# Shaping a minibinder against an actinomycete kinase

Target sequence, an Actinomycetes kinase or one domain of it: MTLVVMSGLPGSGKSTVASALARGLGCAVVSVDTVERGLHDAGVDPTQPLGLAAYAVANRVVAVQLALGHSVVADAVNAHPDARRAWLDLAQEHGHEVVVLEVRCSDEALHRGRLESRGHELRVVPWERVQDLRASWTPWPVPTTVIDTTDPLTADEAARIVLAQLTG

Starting minibinder, 66 residues: MTFFQRFLKEMKEILRQFLKDNPEVDPDTMTLTELHKAAGPDVGRLAQIIFSDDEDFQGMLRRLRA

Folding the sequences together gives this model.
């Protein structure tokens, strides 16, 4: 049983890889972005720290999957070391294996195009903020698998390769 | 105290000091991008977790300034 933790900049193709992998594993994706959208759609006061609320809810929902003995994919940017630690601690508390997938798009023009074409996303993240997060990105405290989505079909191929390693 | 409660407490302490050191900041217009540049990458990464957008960030600034 495995907790798969996604990590990567907005617009990197992270959610596409997460969905492909979860489909192959037959398990749920719990996305912070989805929780945020739900809070906003429900009319939760937009002046409250909704990002934190979404991480906390996602953490709780993932914990239920782990308690049931299910594999699960947790999908979030995970830029801050303490957010990373929270996932790692959760897996340890439930005796689950953890796999961290760092998703990036090394083609800058493609990355920016993906980010700017996401008109239905709740969180509008300007390219300048993505650049700032990239410049300050720190290593995870555990080994990670790196997925580069520059190739348009890379998400499905990467998910297949990772799935083969998890089941092999 | 959960990691999430600690994140929030830490951000509030940082922002209180930031507002004290930068009295010219307008809580109604300051952006997360401006915070990241002014306060540096450690604060920027924490803010990325806590705030969904500029609206909830500005909401916190208004409450702390009051």
């Amino acid at each position: 049983m495995t907790l798969v933790v996604m990590s990567g900049l907005p617009g990197s193709g992270k959610s596409t890889v997460a969905s492909a992998l979860a489909r192959g594993l037959g398990c749920a994706v719990v996305s912070v972005d989805t929780v945020e959208r739900g809070l906003h759609d429900a009319g939760v006061d937009p002046t409250q720290p909704l990002g934190l609320a979404a991480y906390a809810v996602a953490n709780r929902v993932v914990a239920v999957q782990l308690a049931l003995g299910h594999s699960v994919v947790a999908d979030a940017v995970n830029a801050h070391p303490d957010a990373r630690r929270a996932w790692l601690d959760l897996a340890q508390e439930h005796g689950h294996e953890v796999v961290v997938l760092e998703v990036r798009c090394s083609d800058e023009a493609l990355h920016r195009g993906r980010l700017e074409s996401r008109g239905h996303e709740l969180r509008v993240v300007p390219w300048e903020r993505v650049q700032d997060l990239r410049a300050s990105w720190t290593p995870w405290p555990v080994p990670t698998t790196v997925i580069d989505t520059t190739d348009p079909l890379t998400a499905d191929e990467a998910a297949r390769i990772v799935l083969a390693q998890l089941t092999g | 105290m959960t990691f999430f409660q600690r994140f929030l407490k830490e951000m509030k302490e940082i922002l209180r000091q930031f507002l004290k050191d930068n009295p010219e900041v307008d809580p109604d217009t300051m952006t997360l991008t401006e915070l990241h540049k002014a306060a540096g990458p450690d604060v920027g990464r924490l803010a990325q977790i806590i705030f969904s957008d500029d609206e909830d960030f500005q909401g916190m600034l208004r409450r702390l300034r009051a």

The target site includes a loop and helix spanning P46 to N59, a neighbouring patch from A79 to A86, and a charged helix bearing E128, R129 and D132. All structures and binding effects here are computed, and none is measured. Each mutant is compared with the template, the best design so far.

## The central contacts

Problem: Binder L46 rests against target H80, and binder F51 against target P49. What do L46T and F51N do?

Solution: Predicted binding is far weaker, and no reliable bound arrangement emerges. Smaller, polar side chains probably give up hydrophobic packing, though the two effects cannot be separated.

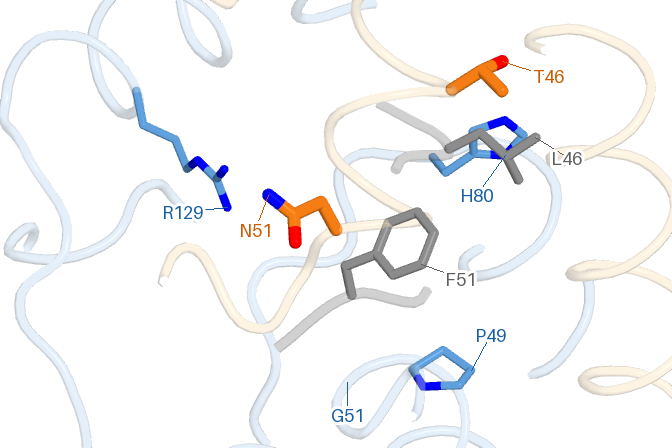
L46T and F51N, with old side chains in gray, new ones in orange, and target P49, G51, H80 and R129 in blue. Throughout, dashed lines are the polar contacts of just the one model drawn; the discussion ignores those that don't recur across predictions.

Problem: Binder R45 touches target A79 and H80 and hydrogen-bonds to S136, while binder I50 makes backbone bonds with target G51 and L52. How does R45P with I50V fare?

Solution: The pair is expected to hurt greatly, and its placement is uncertain. Proline may distort binder helix 3, and valine may fit less snugly against target L52.

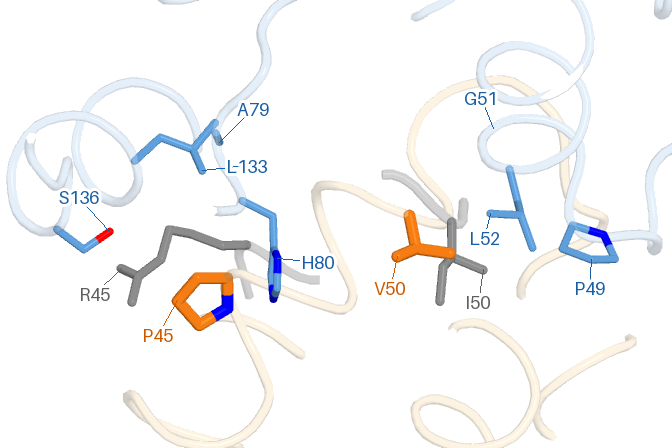
R45P and I50V, laid onto the template's pose near target L52, H80 and S136.

Problem: Binder I49 contacts target Y55, H80 and A83, and binder S52 meets target L50. What follows from I49Y and S52G?

Solution: Predicted affinity falls. The tyrosine adds packing against target L52 and D82, while the glycine trades target L50 for a backbone bond to R123. A looser binder loop could be responsible, but neither substitution is isolated.

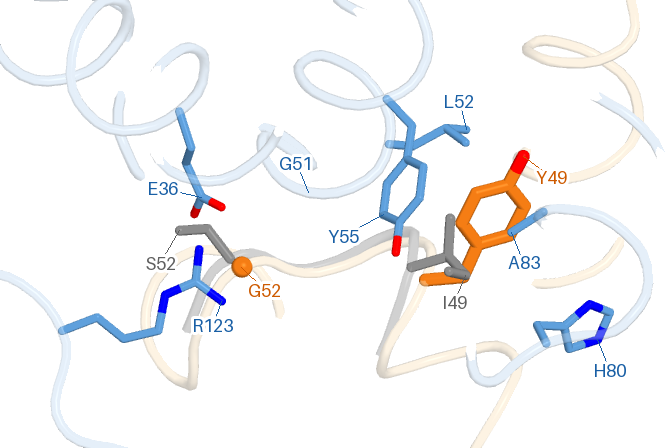
I49Y and S52G among target L52, Y55, H80 and R123.

## The charged helix and the flanks

Problem: Binder T33 touches target E128, and binder D56 lies along target P46, T47, P49 and L50. What happens with T33S and D56Q?

Solution: Predicted binding is stronger, and this mutant becomes the template. The serine hydrogen-bonds to target D132, and the glutamine to target E36 and the backbone of L50 and G51. A longer, neutral amide plausibly suits that acidic neighbour better than aspartate, although either substitution may contribute.

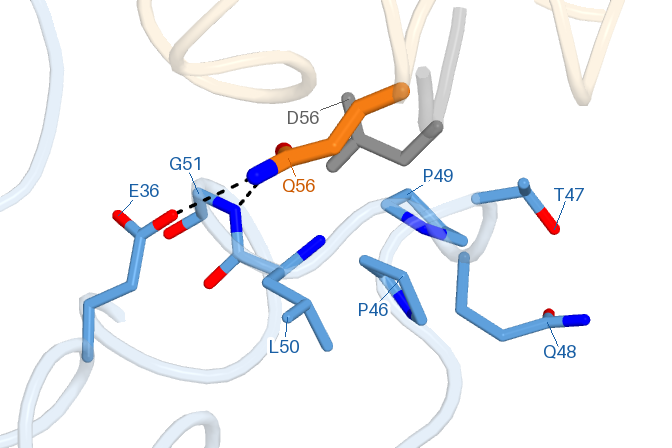
D56Q beside target E36, Q48, L50 and G51.

Problem: Binder F7 covers target L52, D82 and A83. Binder H36 touches target D132, and binder K37 forms salt bridges with target E128 and D132. What about F7N, H36Y and K37H?

Solution: The set is predicted to be harmless but no better, so the template stays. The asparagine keeps only target D82, both other newcomers hydrogen-bond to target D132, and the tyrosine also bonds to S136. These bonds may offset the lost packing and salt bridges.

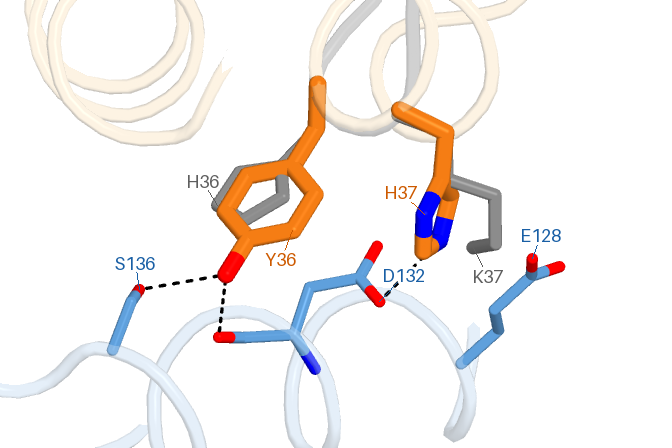
H36Y and K37H facing target E128, D132 and S136.

Problem: Binder F3 lies against target R85, A86 and D89, while binder H36 and D53 touch target D132 and R123, respectively. How do F3Y, H36R and D53E compare?

Solution: Predicted affinity is about unchanged, and none is kept. The tyrosine's new hydrogen bond to target D89 may be balanced by the glutamate's approach to like-charged target E36.

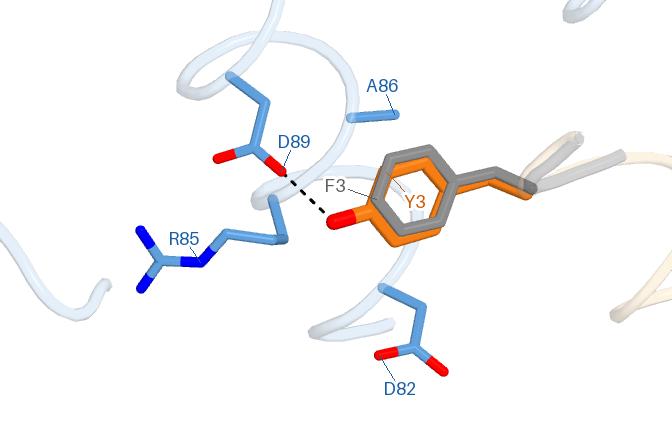
F3Y near target R85, A86 and D89.

Problem: Binder F4 nestles among target L52, Y55, A56 and N59. Binder F51 meets target P49, and binder M60 grazes target T47 and P49. What do F4Y, F51I and M60R bring?

Solution: This mutant badly underperforms in silico, with no dependable model of the complex. A hydroxyl in a largely nonpolar patch, or loss of the ring against target P49, could explain it.

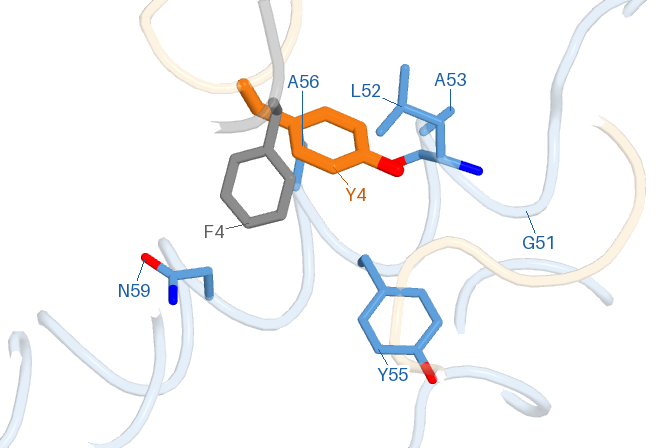
F4Y, superimposed on the template's pose among target L52, Y55, A56 and N59.

Problem: What does F3I do alone, replacing the ring that spans target R85, A86 and D89?

Solution: Predicted affinity rises, and F3I joins the template. The isoleucine touches only target A86, while new hydrogen bonds appear elsewhere to target E128 and R129. A more compact hydrophobic side chain may let the binder settle better.

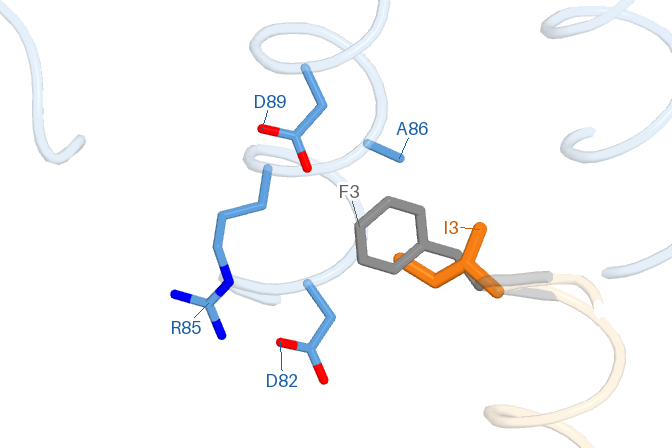
F3I beside target D82, R85, A86 and D89.

## The P49 loop and the L52 patch

Problem: Binder L32 touches target R129. Binder Q56 hydrogen-bonds to target E36, L50 and G51, and binder R63 to target T47. What is the effect of L32M, Q56M and R63D?

Solution: Together they are predicted to be very harmful. Binder M32 keeps its contact, but M56 merely touches target Q48, and binder D63 has no lasting partner. Lost hydrogen bonding around the target loop is the likely cost.

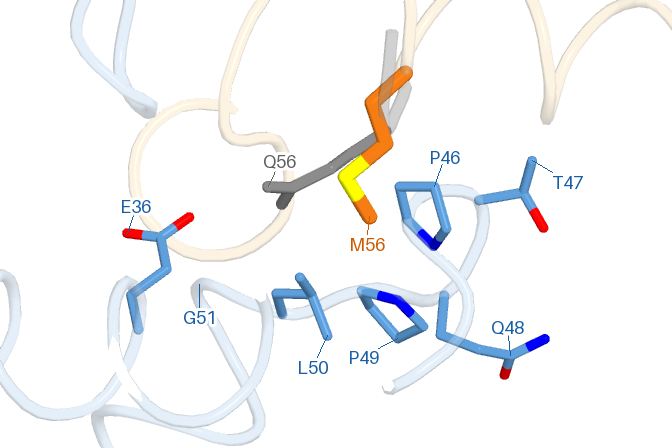
Q56M with target E36, Q48, L50 and G51.

Problem: Binder F4 occupies the target L52 patch, binder H36 bonds to target R129 and S136, and binder D53 touches target R123. How do F4I, H36Y and D53I fare?

Solution: Predicted affinity falls steeply, and the binder cannot be placed reliably. H36Y appears earlier in a tolerated set, so suspicion leans toward the lost ring or the newly hydrophobic loop residue.

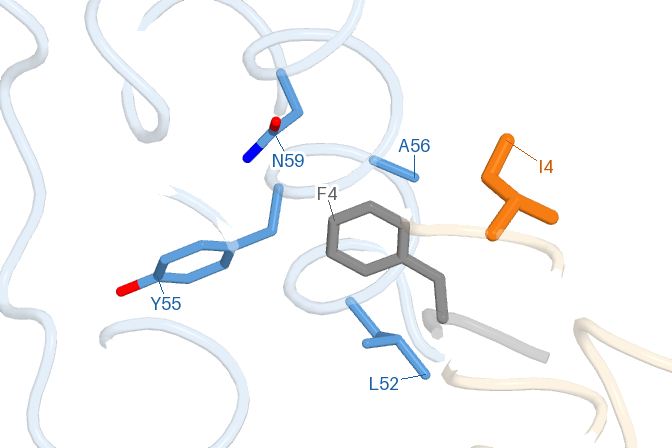
F4I among target L52, Y55, A56 and N59.

Problem: Binder F7 now touches target L52 and D82. What does F7S do by itself?

Solution: Predicted binding holds about level, and the template is retained. The serine hydrogen-bonds to target D82, perhaps compensating for the ring's packing.

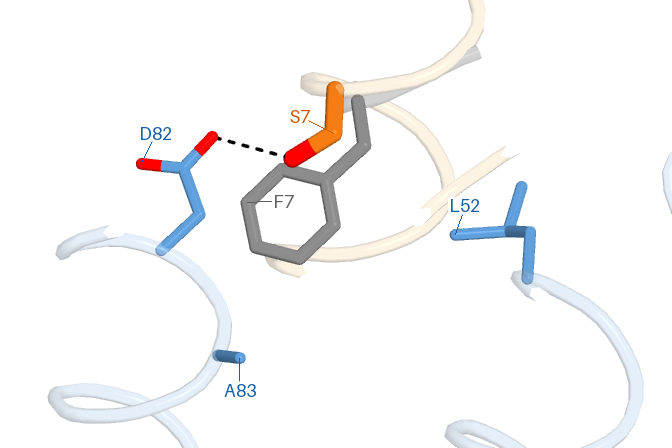
F7S near target L52, D82 and A83.

Problem: Binder S33 bonds to target E128 and D132, binder I49 sits against target Y55, H80 and A83, and binder Q56 bonds to target E36, L50 and G51. What about S33H, I49D and Q56N?

Solution: Predicted binding is much weaker. All the replacements form hydrogen bonds, but the shorter asparagine misses target E36, and the aspartate loses a backbone bond to target L52. Burying its charge may cost more than its bonds to target Y55, A79 and H80 repay.

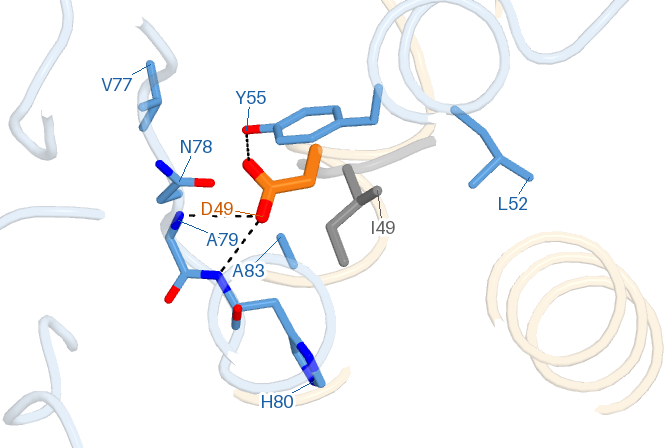
I49D surrounded by target L52, Y55, A79 and H80.

Problem: Binder I50 pairs with the backbone of target G51 and L52, while binder D53 and E55 touch target R123 and P46, respectively. What comes of I50V, D53Q and E55Y?

Solution: In silico, the mutant underperforms by a wide margin. Binder positions 53 and 55 keep their partners, while the valine gains target P49 but loses the G51 bond. A shifted backbone may matter, as may the removed negative charges.

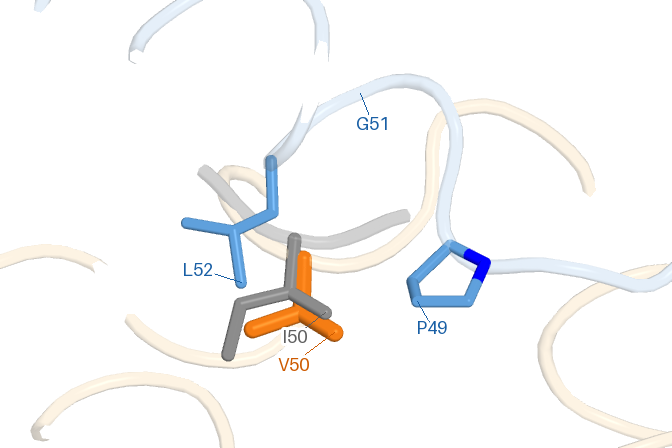
I50V against target P49, G51 and L52.

## Around H80 and the interface rim

Problem: Binder R45 reaches target A79, H80 and S136, and binder F51 leans on target P49. How does R45A with F51L perform?

Solution: The combination is expected to hurt severely. The alanine only brushes the target, and the leucine still meets target P49. An aromatic ring may suit that proline better, but the contacts do not settle the cause.

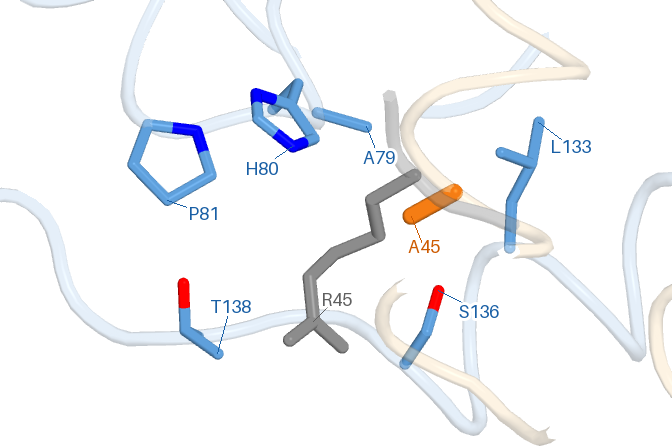
R45A near target A79, H80 and S136.

Problem: Binder F7 contacts target L52 and D82, whereas binder M30 has no consistent target partner. What happens when F7S comes with M30E?

Solution: Predicted affinity falls sharply, leaving no trustworthy complex. F7S alone is neutral on this template, which implicates M30E, at least in this pairing. The glutamate may disturb the binder's own fold.

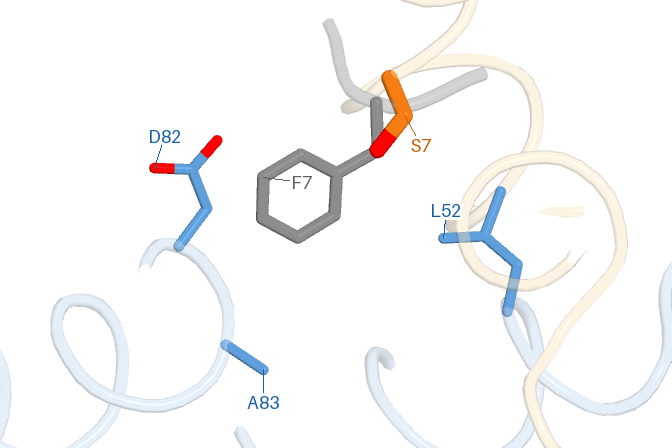
F7S, overlaid on the template's pose beside target L52, D82 and A83.

Problem: Binder F7 meets target L52 and D82, binder R45 meets target A79, H80 and S136, and binder I49 meets target Y55, H80 and A83. What do F7S, R45S and I49Y do together?

Solution: They are predicted to be helpful, and all enter the template. Binder S7 bonds to target D82, binder S45 makes little contact, and the tyrosine spreads across target L52, Y55, H80, D82 and A83. The smaller serines may make room for its ring, which could explain the contrast with the earlier I49Y mutant.

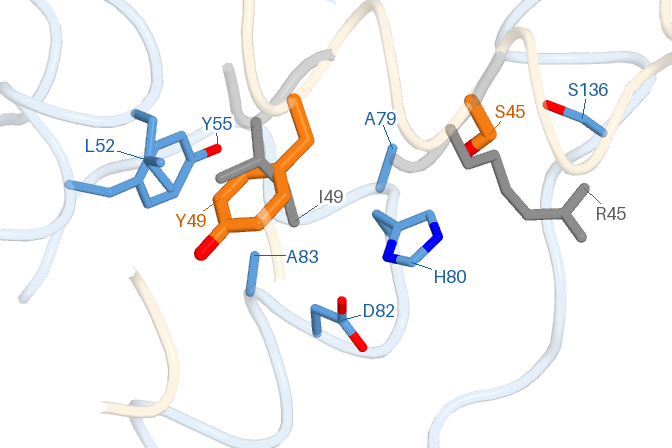
I49Y and R45S with target L52, Y55, H80, D82 and S136.

Problem: Binder L46 touches target H80, which also lies under binder Y49. What changes with L46Y and Y49F?

Solution: Predicted binding is much the same, so the template stands. Binder Y46 adds a hydrogen bond to target D82, and binder F49 preserves the packing, suggesting that the ring there matters more than the hydroxyl.

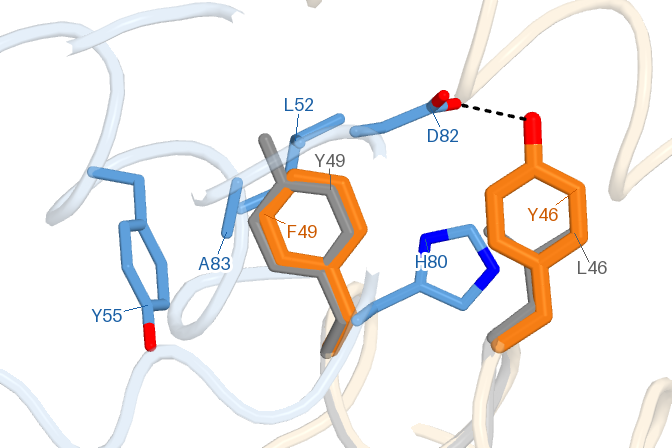
Y49F and L46Y beside target Y55, H80 and D82.

Problem: Binder M60 only skims target T47 and P49. What does M60F do?

Solution: It is predicted to be harmless, with no clear gain, and is not kept. The ring just brushes target T47, so the position is probably peripheral.

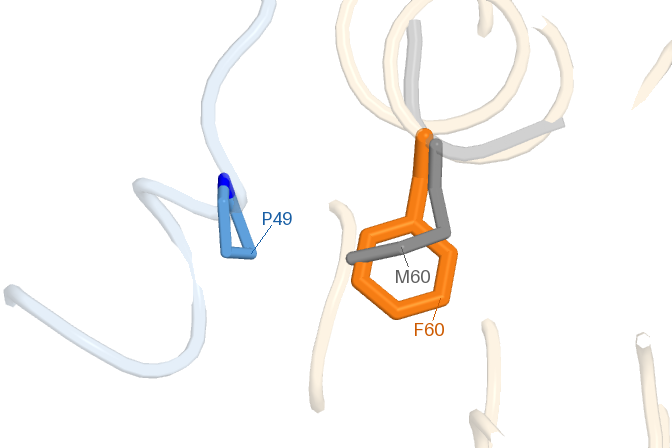
M60F near target P49.

## The whole interface

The best design of the series carries F3I, F7S, T33S, R45S, I49Y and D56Q. Its interface is modelled with confidence, and it far outperforms the starting design in silico.

Its sequence: MTIFQRSLKEMKEILRQFLKDNPEVDPDTMTLSELHKAAGPDVGSLAQYIFSDDEQFQGMLRRLRA

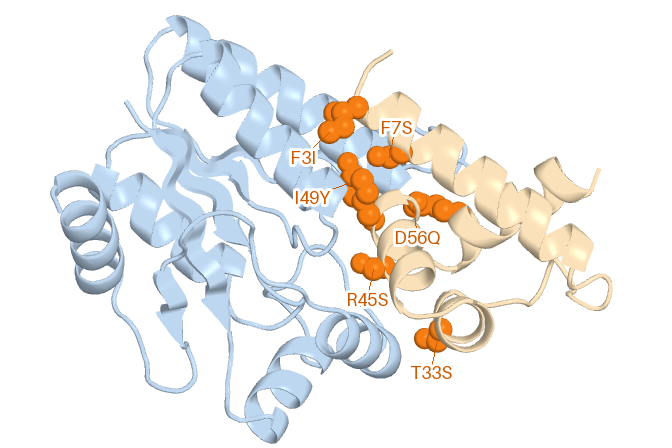
The final complex, with the target in pale blue, the binder in pale orange, and side chains that differ from the start as orange spheres.

The predictions favor a hydrophobic centre: binder F4 against target L52 and Y55, binder I50 along the target backbone at G51 and L52, and binder F51 on target P49. Every mutant altering these binder residues fares far worse, though always with other substitutions present. An aromatic ring at binder position 49 is favored alongside serines at 7 and 45, and isoleucine is preferred to phenylalanine at 3.

Around that centre, the predictions favor hydrogen-bonding side chains: binder Q56 reaching target E36 and the nearby backbone, binder S33 at target D132, and binder R63 at target T47. Binder positions 7 and 36 appear more forgiving. Judging from combined substitutions, the predictions argue against acidic residues at binder positions 30, 49 and 63, proline at 45, and a shorter or nonpolar side chain at 56.